A lone tyrosine is the only aromatic residue at this site on Cu-Zn superoxide dismutase from Spizellomyces. It lies among polar and charged loops, which share the site with a leucine-rich N-terminal helix.

The target sequence is: MLKALLFSLLLTLASSTPCRRTNTPTPQKATSYLQPDPSASTKINGTVDITQTKTGLHLKLYIQGLSPGEHGFHVHAFGSIFPNCTAAGDHFNPDNTTHGAPTDSVRHAGDLGNIVANEFGVVDTEIVDSVIALDGRYNIIGRSFVVHANRDDLGRGNAPTSKTNGNSGARVACGVIGIAKS

The starting design, a helical minibinder of 91 residues, is: ESMEEILKKLAIATDSKDEKEMKKLFKNIIDYYAEEIKKGKKQYRTIRKKLKEVLDAWNKEELSEEEFEEVKAAVRIMIHALRQIPWDANQ

Folding the sequences together gives this model.
């Protein structure tokens, strides 16, 4: 009984959003080319290819030149990356919340957690996120991805910046998110 | 109380697994839409009705741990959906 009613509610909300724009097609694909921050000691580069799916945004990542291990990976507010990745501003945060994990209810919209570089410094993985979008309130088009030097503590650490950026440290690469050919 | 404030509190309560607080805030959402409907925003009638049906059923059930996890997942989706309604008014 409760499950069926929850499903009915979510369907009603999906059909009731003001994003019903029959004359303005929502982009189905986006892409970002990641380049190293000028201060980075390595030549980090990569791509993030984005496809809109029924269950959320599907991100296909290929990034090289990272130190092995976990790196914070986030959408930042602005597509300005000159003169360096600091120009991208803070995490994309339309709901004015604190930093969290992708699975938390309290998170920045841009909080995508960690990506893992293998022993060769390569990230080759996929992420599906149910919050970020290519349209509406959570639209990431024209914003930027930022890769951080350190692990994102997911808002669970005791560092001064745990609730703002997950204590992820310096920005080592970034790229503007643009509409891609469908 | 604004929808923005109610939804921020609901996100906190959901992460804290505070079922009692979640139900209270769910009722506050229902009441918010009741007031908007009184002001003439009739487009919210179906949403309010569905929210009330959910809360009424939820109040009659003792949830297993698995059922509560499902409710929390649905509430997370609901929060983001409600934050977009009305999208332009939140700018």
């Amino acid at each position: 009984m409760l499950k069926a009613l929850l499903f009915s509610l979510l369907l009603t909300l999906a059909s009731s959003t003001p994003c019903r724009r029959t004359n303005t097609p929502t982009p189905q694909k986006a892409t970002s080319y990641l380049q190293p921050d000028p201060s980075a000691s390595t030549k980090i580069n990569g791509t993030v290819d984005i496809t809109q799916t029924k269950t959320g945004l599907h991100l296909k990542l290929y990034i090289q030149g990272l130190s092995p291990g976990e790196h914070g990976f986030h959408v930042h507010a602005f597509g300005s990356i000159f003169p360096n990745c600091t120009a991208a501003g803070d995490h994309f945060n339309p709901d004015n919340t604190t930093h969290g994990a992708p699975t938390d209810s309290v998170r920045h919209a841009g909080d995508l957690g960690n990506i893992v570089a293998n022993e060769f410094g390569v990230v080759d993985t996929e992420i599906v996120d149910s919050v970020i979008a290519l349209d509406g309130r959570y639209n990431i088009i024209g914003r930027s991805f930022v890769v951080h030097a350190n692990r994102d503590d997911l808002g669970r650490g005791n560092a001064p910046t745990s609730k703002t950026n997950g204590n992820s440290g310096a920005r080592v690469a970034c790229g503007v998110i643009g509409i891609a050919k469908s | 109380e604004s929808m923005e404030e109610i939804l921020k509190k609901l996100a906190i309560a959901t992460d804290s697994k505070d079922e009692k607080e979640m139900k209270k805030l769910f009722k506050n959402i229902i009441d918010y839409y009741a007031e908007e409907i009184k002001k003439g925003k009739k487009q919210y009638r179906t949403i309010r009705k569905k929210l009330k049906e959910v809360l009424d059923a939820w109040n009659k059930e003792e949830l297993s741990e698995e059922e509560f996890e499902e409710v929390k997942a649905a509430v997370r989706i609901m929060i983001h959906a409600l934050r977009q309604i009305p999208w332009d008014a939140n700018q």

All structures and binding outcomes here are computed estimates, and none has been measured. Each mutant is made from the working design, the best so far, and is compared with it.

How do L51K, V54A and V71S alter recognition of the target? Predicted recognition worsens greatly. Binder Leu51 and Val54, in helix 3, cover target Leu9, with Val54 also reaching Leu5 and Leu6, while binder Val71 grazes target Leu2 and Leu6. The mutant cannot be placed reliably, so its contacts are unknown. Adding charge and removing nonpolar surface probably both suit these leucines poorly.

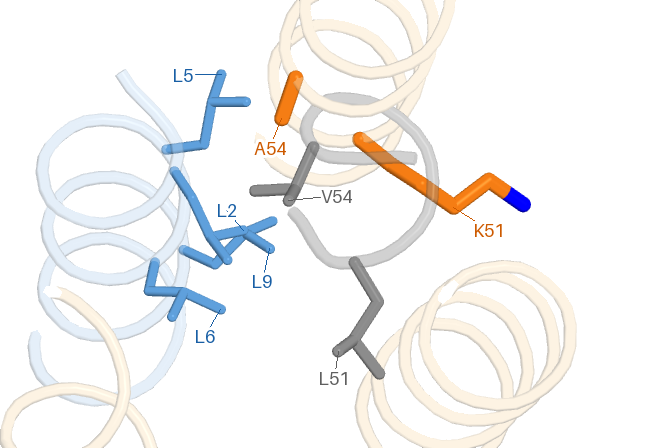
V54A and L51K beside target Leu2, Leu5, Leu6 and Leu9, with old side chains gray, new ones orange and target residues blue. In every panel, a dashed line is a polar contact in that particular model; a bond that most other predictions lack is treated as absent in the text.

Is binding better after D15G? No, it is predicted to be worse. Binder Asp15, in helix 1, hydrogen-bonds to the target's Ser105 side chain and to the backbone of Ser105 and Val106. Glycine removes a like charge near target Asp104, but cannot supply those side-chain bonds and may loosen the helix. The resulting pose is uncertain.

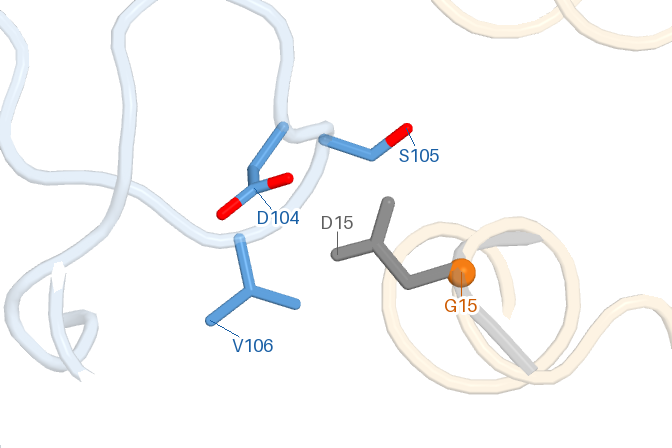
D15G overlaid on the earlier pose, near target Asp104, Ser105 and Val106.

Do D15N and I85F enhance affinity, reduce it or leave it alone? They reduce predicted affinity, and no dependable pose emerges. Asparagine resembles binder Asp15 in shape but may accept hydrogen bonds from the target loop less well. Phenylalanine adds bulk where binder Ile85, in helix 4, meets target Ser16. Either edit could be responsible.

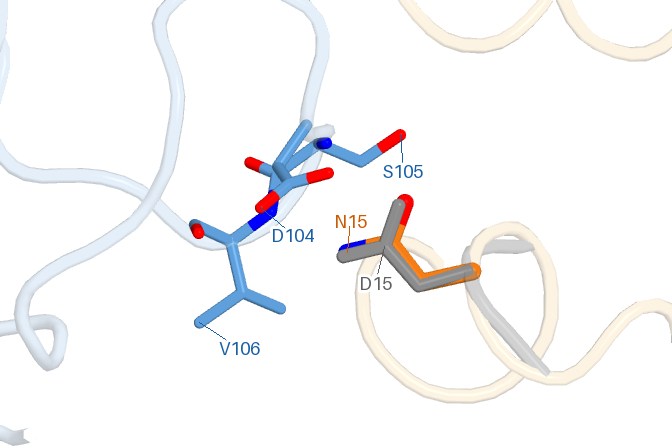
D15N overlaid on the earlier pose, near target Asp104, Ser105 and Val106.

What do D15S, K50F and L51I do to recognition? It is modelled as much worse, with an unresolved pose. Serine may be too short to replace the bonds of binder Asp15. Phenylalanine cannot keep binder Lys50's hydrogen bond to target Ser8, and isoleucine reshapes the side chain resting on target Leu9. Their separate effects are unknown.

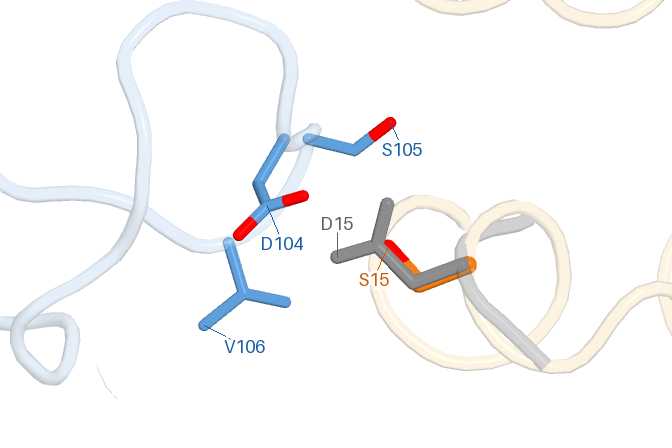
D15S overlaid on the earlier pose, near target Asp104, Ser105 and Val106.

Does the binder hold better with E4R and R83N? No, computed binding is worse, and the mutant has no trustworthy placement. Binder Glu4 makes no steady target contact, whereas Arg83, in helix 4, forms a salt bridge with target Asp95 and lies against Arg137. Losing that charge pair to a short, neutral asparagine is the likelier cause.

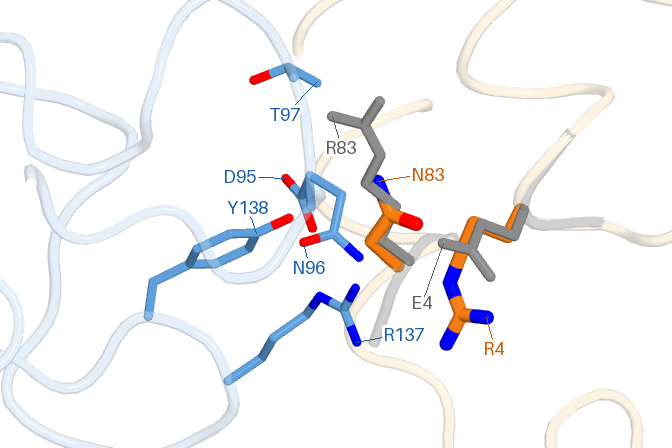
R83N and E4R overlaid on the earlier pose, with target Asp95, Asn96 and Arg137.

Are D15Y and V54M affinity-enhancing, affinity-reducing or neutral? They are predicted to be strongly affinity-reducing. Tyrosine puts a large ring where binder Asp15 bonds to the target loop, and methionine lengthens the compact Val54 amid target Leu5, Leu6 and Leu9. Crowding is plausible at both places, though no reliable pose confirms it.

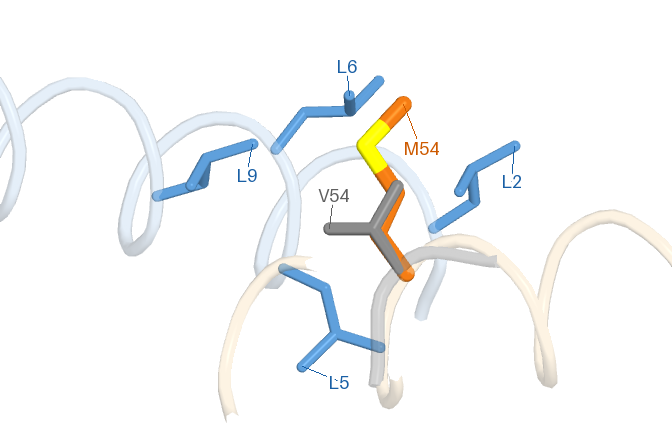
V54M overlaid on the earlier pose, among target Leu2, Leu5, Leu6 and Leu9.

How does A11M change recognition? Predicted recognition falls sharply, and the binder's position becomes uncertain. Binder Ala11, one helical turn from Asp15, sits against target Ser105. This single edit suggests that helix 1 approaches the loop too closely to leave room for methionine.

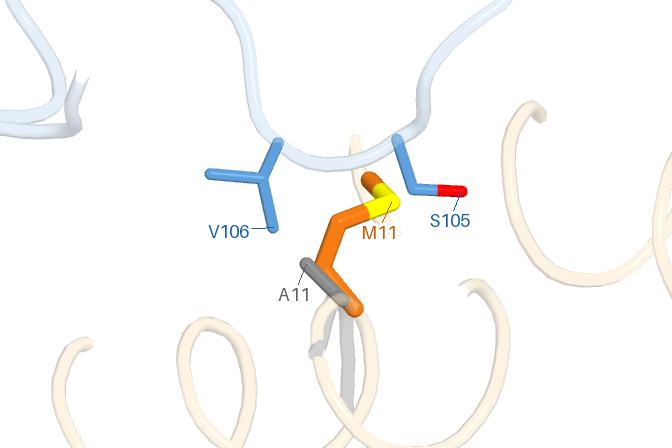
A11M overlaid on the earlier pose, near target Ser105 and Val106.

Is binding better after K8P, R83K and I85T? No, it is expected to be far worse, and the pose is unclear. Proline gives up binder Lys8's hydrogen bond to the target's Asn96 backbone and may distort helix 1. Lysine keeps Arg83's charge with less reach toward target Asp95, while threonine shrinks the side chain beside target Ser16. Whether lysine alone would serve remains open.

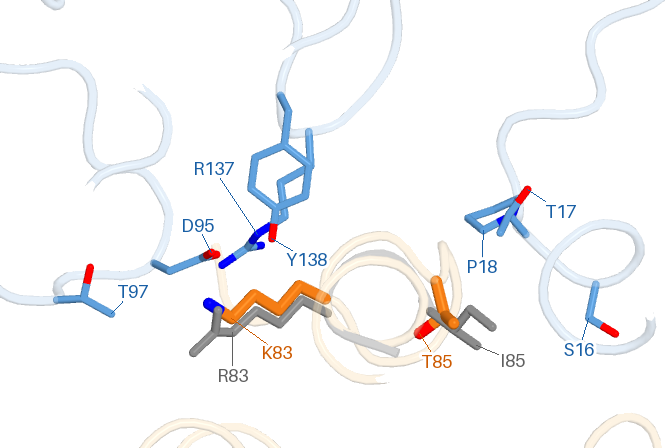
R83K and I85T overlaid on the earlier pose, with target Ser16, Asp95 and Arg137.

Does Q84H raise affinity, lower it or make no difference? It lowers predicted affinity. Binder Gln84, in helix 4, lies against target Arg137 and Tyr138. A rigid histidine ring may fit there less easily than a flexible amide, but the mutant's contacts cannot be established.

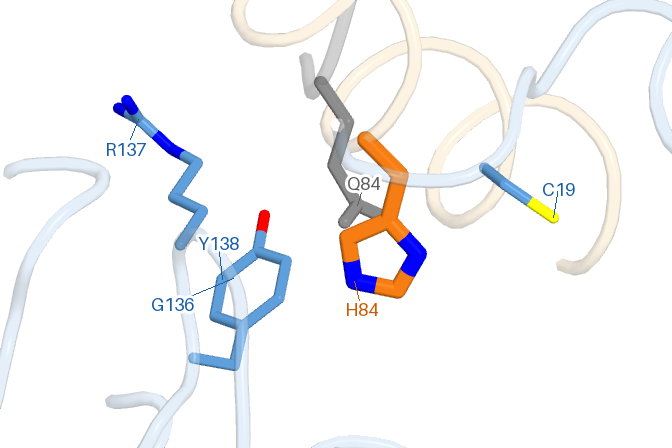
Q84H near target Gly136, Arg137 and Tyr138.

How do A74V and W87Y affect recognition? Predicted recognition improves greatly. In helix 4, binder Ala74 touches target Leu6, and valine extends that contact to Leu10. Binder Trp87 has no steady partner, whereas tyrosine settles against target Gly136 and Arg137. Binder Met78 loses target Leu9, but the added packing apparently outweighs this. Either edit may contribute, and both enter the working design.

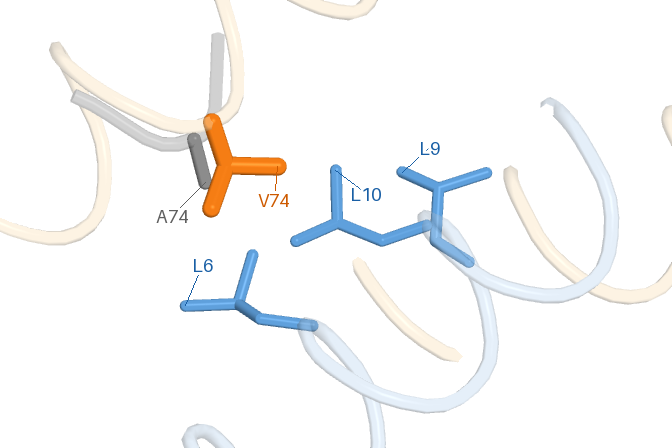
A74V beside target Leu6, Leu9 and Leu10.

Do L63E, A81M and R83I make binding better? No, modelled binding is much worse, with no settled pose. Glutamate brings charge to the binder loop where Leu63 covers target Leu2. Methionine may crowd target Leu13, which binder Ala81 touches, and isoleucine cannot form a salt bridge with target Asp95. Each could contribute.

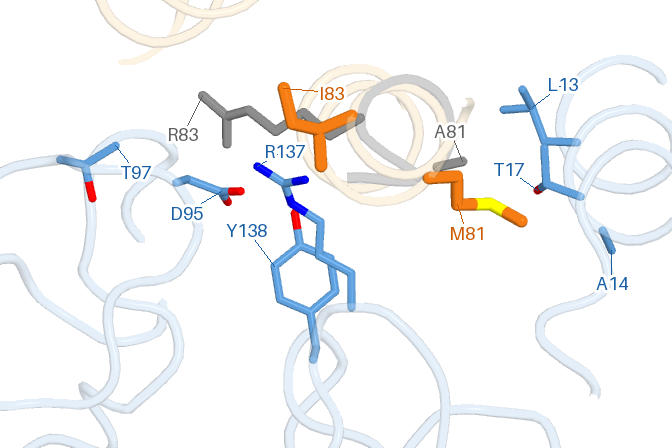
A81M and R83I overlaid on the earlier pose, with target Leu13, Asp95 and Arg137.

Where do Q84W and I85N fall: enhancing, reducing or neutral? They greatly reduce computed affinity. Binder Gln84 rests on target Arg137 and Tyr138, but tryptophan only skims the stretch from Asp135 to Tyr138. Asparagine loses Ile85's faint contact with target Thr17. Binder Leu82 also leaves target Leu13, and Arg83 leaves Arg137, suggesting that this part of helix 4 sits less snugly.

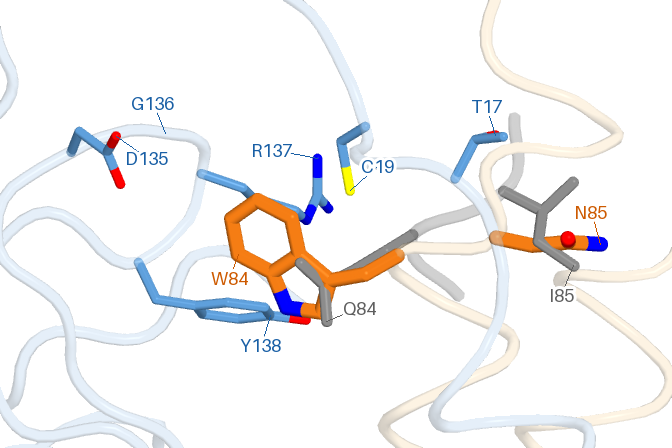
Q84W and I85N with target Thr17, Gly136, Arg137 and Tyr138.

What happens to recognition with V74M and R83F? It is predicted to worsen greatly, and the pose is indeterminate. Methionine may overfill the space binder Val74 occupies against target Leu6 and Leu10. Phenylalanine removes Arg83's salt bridge to target Asp95, so the loss cannot be assigned to either edit alone.

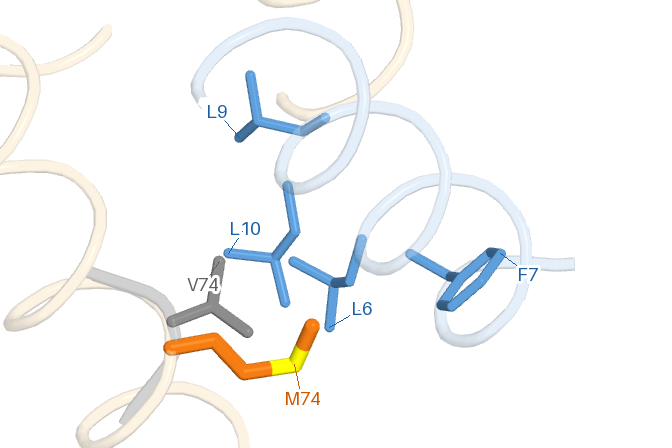
V74M overlaid on the earlier pose, near target Leu6, Leu9 and Leu10.

Is binding better with L51R, A57G and Y87F? No, the prediction is far worse, without a credible pose. Arginine puts charge where binder Leu51 meets target Leu9. Glycine removes Ala57's methyl group from target Leu2 and may weaken helix 3. Phenylalanine keeps the ring that lies on target Gly136 and Arg137, so it seems the mildest edit, though it is not tested alone.

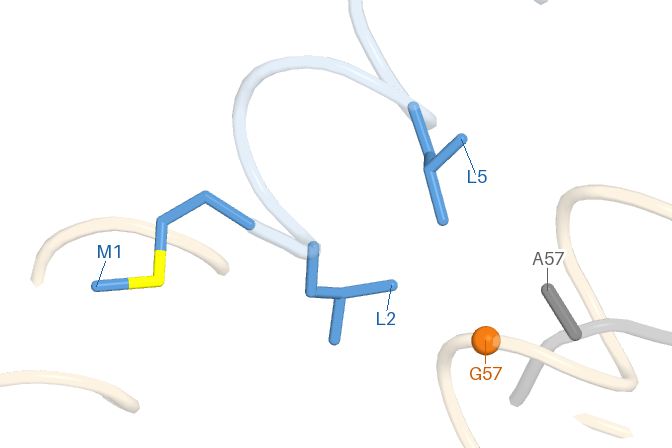
A57G near target Met1, Leu2 and Leu5.

Are N28D, H80Y and D88L together enhancing, reducing or neutral? They enhance predicted affinity. Tyrosine keeps binder His80's contacts with target Val131 and Tyr138, but trades a hydrogen bond to Tyr138 for one to the Ser105 backbone. Leucine rests on target Pro18, a nonpolar ring that Asp88 only brushes. Binder position 28, in helix 2, has no steady contact either way.

Elsewhere, binder Arg76 gains contact with target Thr103, and Gln84 bonds to the Arg137 backbone, while binder Arg83 loses its packing against Arg137. The edits at 80 and 88 are the likelier contributors, and all three are carried forward.

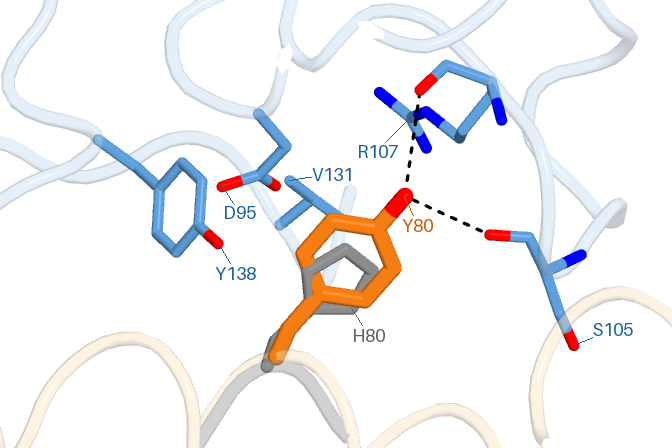
H80Y among target Ser105, Val131 and Tyr138.

How does A89E alter recognition? Predicted recognition improves, and the edit joins the working design. Binder Ala89, at the end of helix 4, has no steady contact, but glutamate reaches target Pro18, which binder Ile85 now meets too. Fuller cover of the proline may explain the gain, since the glutamate shows no salt bridge.

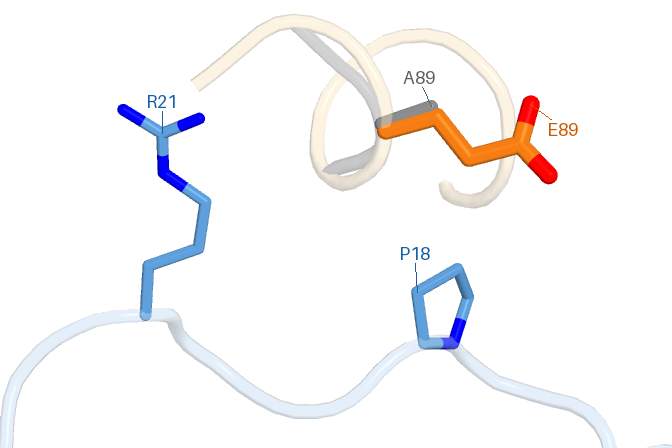
A89E near target Pro18 and Arg21.

Is binding better after I77V, Y80R and E89S? No, it is computed to be far worse. Binder position 77 still touches target Leu10, with a smaller side chain. Arginine keeps Tyr80's contacts and adds a salt bridge to target Asp95, but lies near the like charge of target Arg107. Serine scarcely reaches target Pro18. Binder Arg76 swaps contact with target Thr103 for a bond to Ser105, and Arg83 regains Arg137. Repulsion and thinner packing may outweigh these gains.

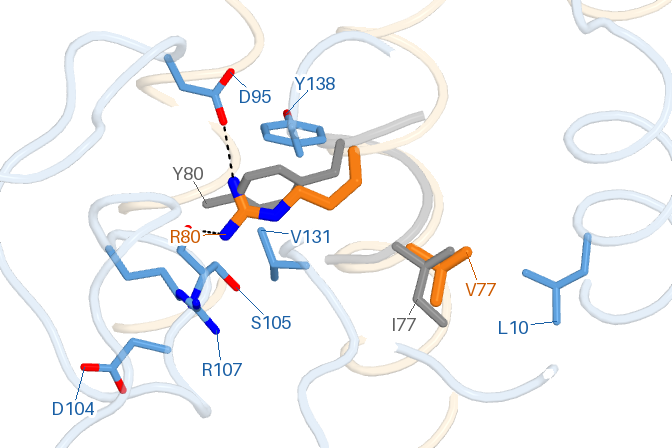
Y80R and I77V with target Leu10, Asp95, Arg107 and Tyr138.

Does T14V enhance affinity, reduce it or neither? It is about neutral in the prediction. Binder Thr14, in helix 1, grazes target Ser105, and the similarly sized valine makes fuller contact. That brings no clear benefit, so the working design keeps threonine.

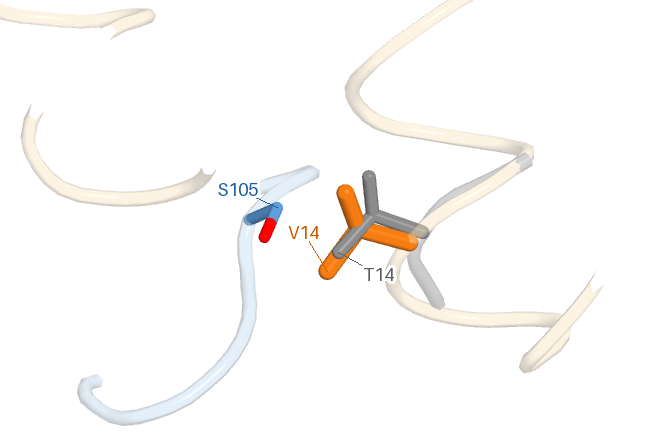
T14V beside target Ser105.

The best design overall carries N28D, A74V, H80Y, W87Y, D88L and A89E. It is predicted to bind far better than the start, with a confidently modelled interface.

Its sequence is: ESMEEILKKLAIATDSKDEKEMKKLFKDIIDYYAEEIKKGKKQYRTIRKKLKEVLDAWNKEELSEEEFEEVKAVVRIMIYALRQIPYLENQ

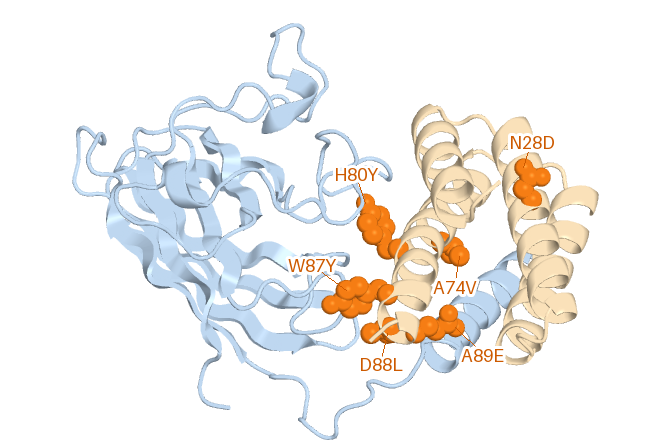
The final complex, with the target pale blue, the binder pale orange and side chains that differ from the start as orange spheres.

The predictions favor a close-fitting nonpolar face against the target's leucine helix, supplied by binder Ile47, Leu51, Val54, Ala57, Trp58, Leu63, Val74, Ile77, Met78, Ala81 and Leu82. At its edges, binder Lys50 bonds to target Ser8 and Glu70 pairs with target Lys3.

Against the target's loops, they favor a small Ala11 and a hydrogen-bonding Asp15 at Ser105, Arg76 bonding to the backbone from Pro102 to Asp104, and Arg83 paired with Asp95. Binder Tyr80, Gln84 and Tyr87 cover the patch around target Arg137 and Tyr138, while Ile85, Leu88 and Glu89 gather around target Pro18.

The clearest things to avoid, each predicted from a single edit, are methionine at binder position 11, glycine at 15 and histidine at 84. Combined edits also argue, less directly, against charge facing the leucines, longer side chains at 54, 74 and 81, replacing Arg83, and a positive charge at 80 near target Arg107.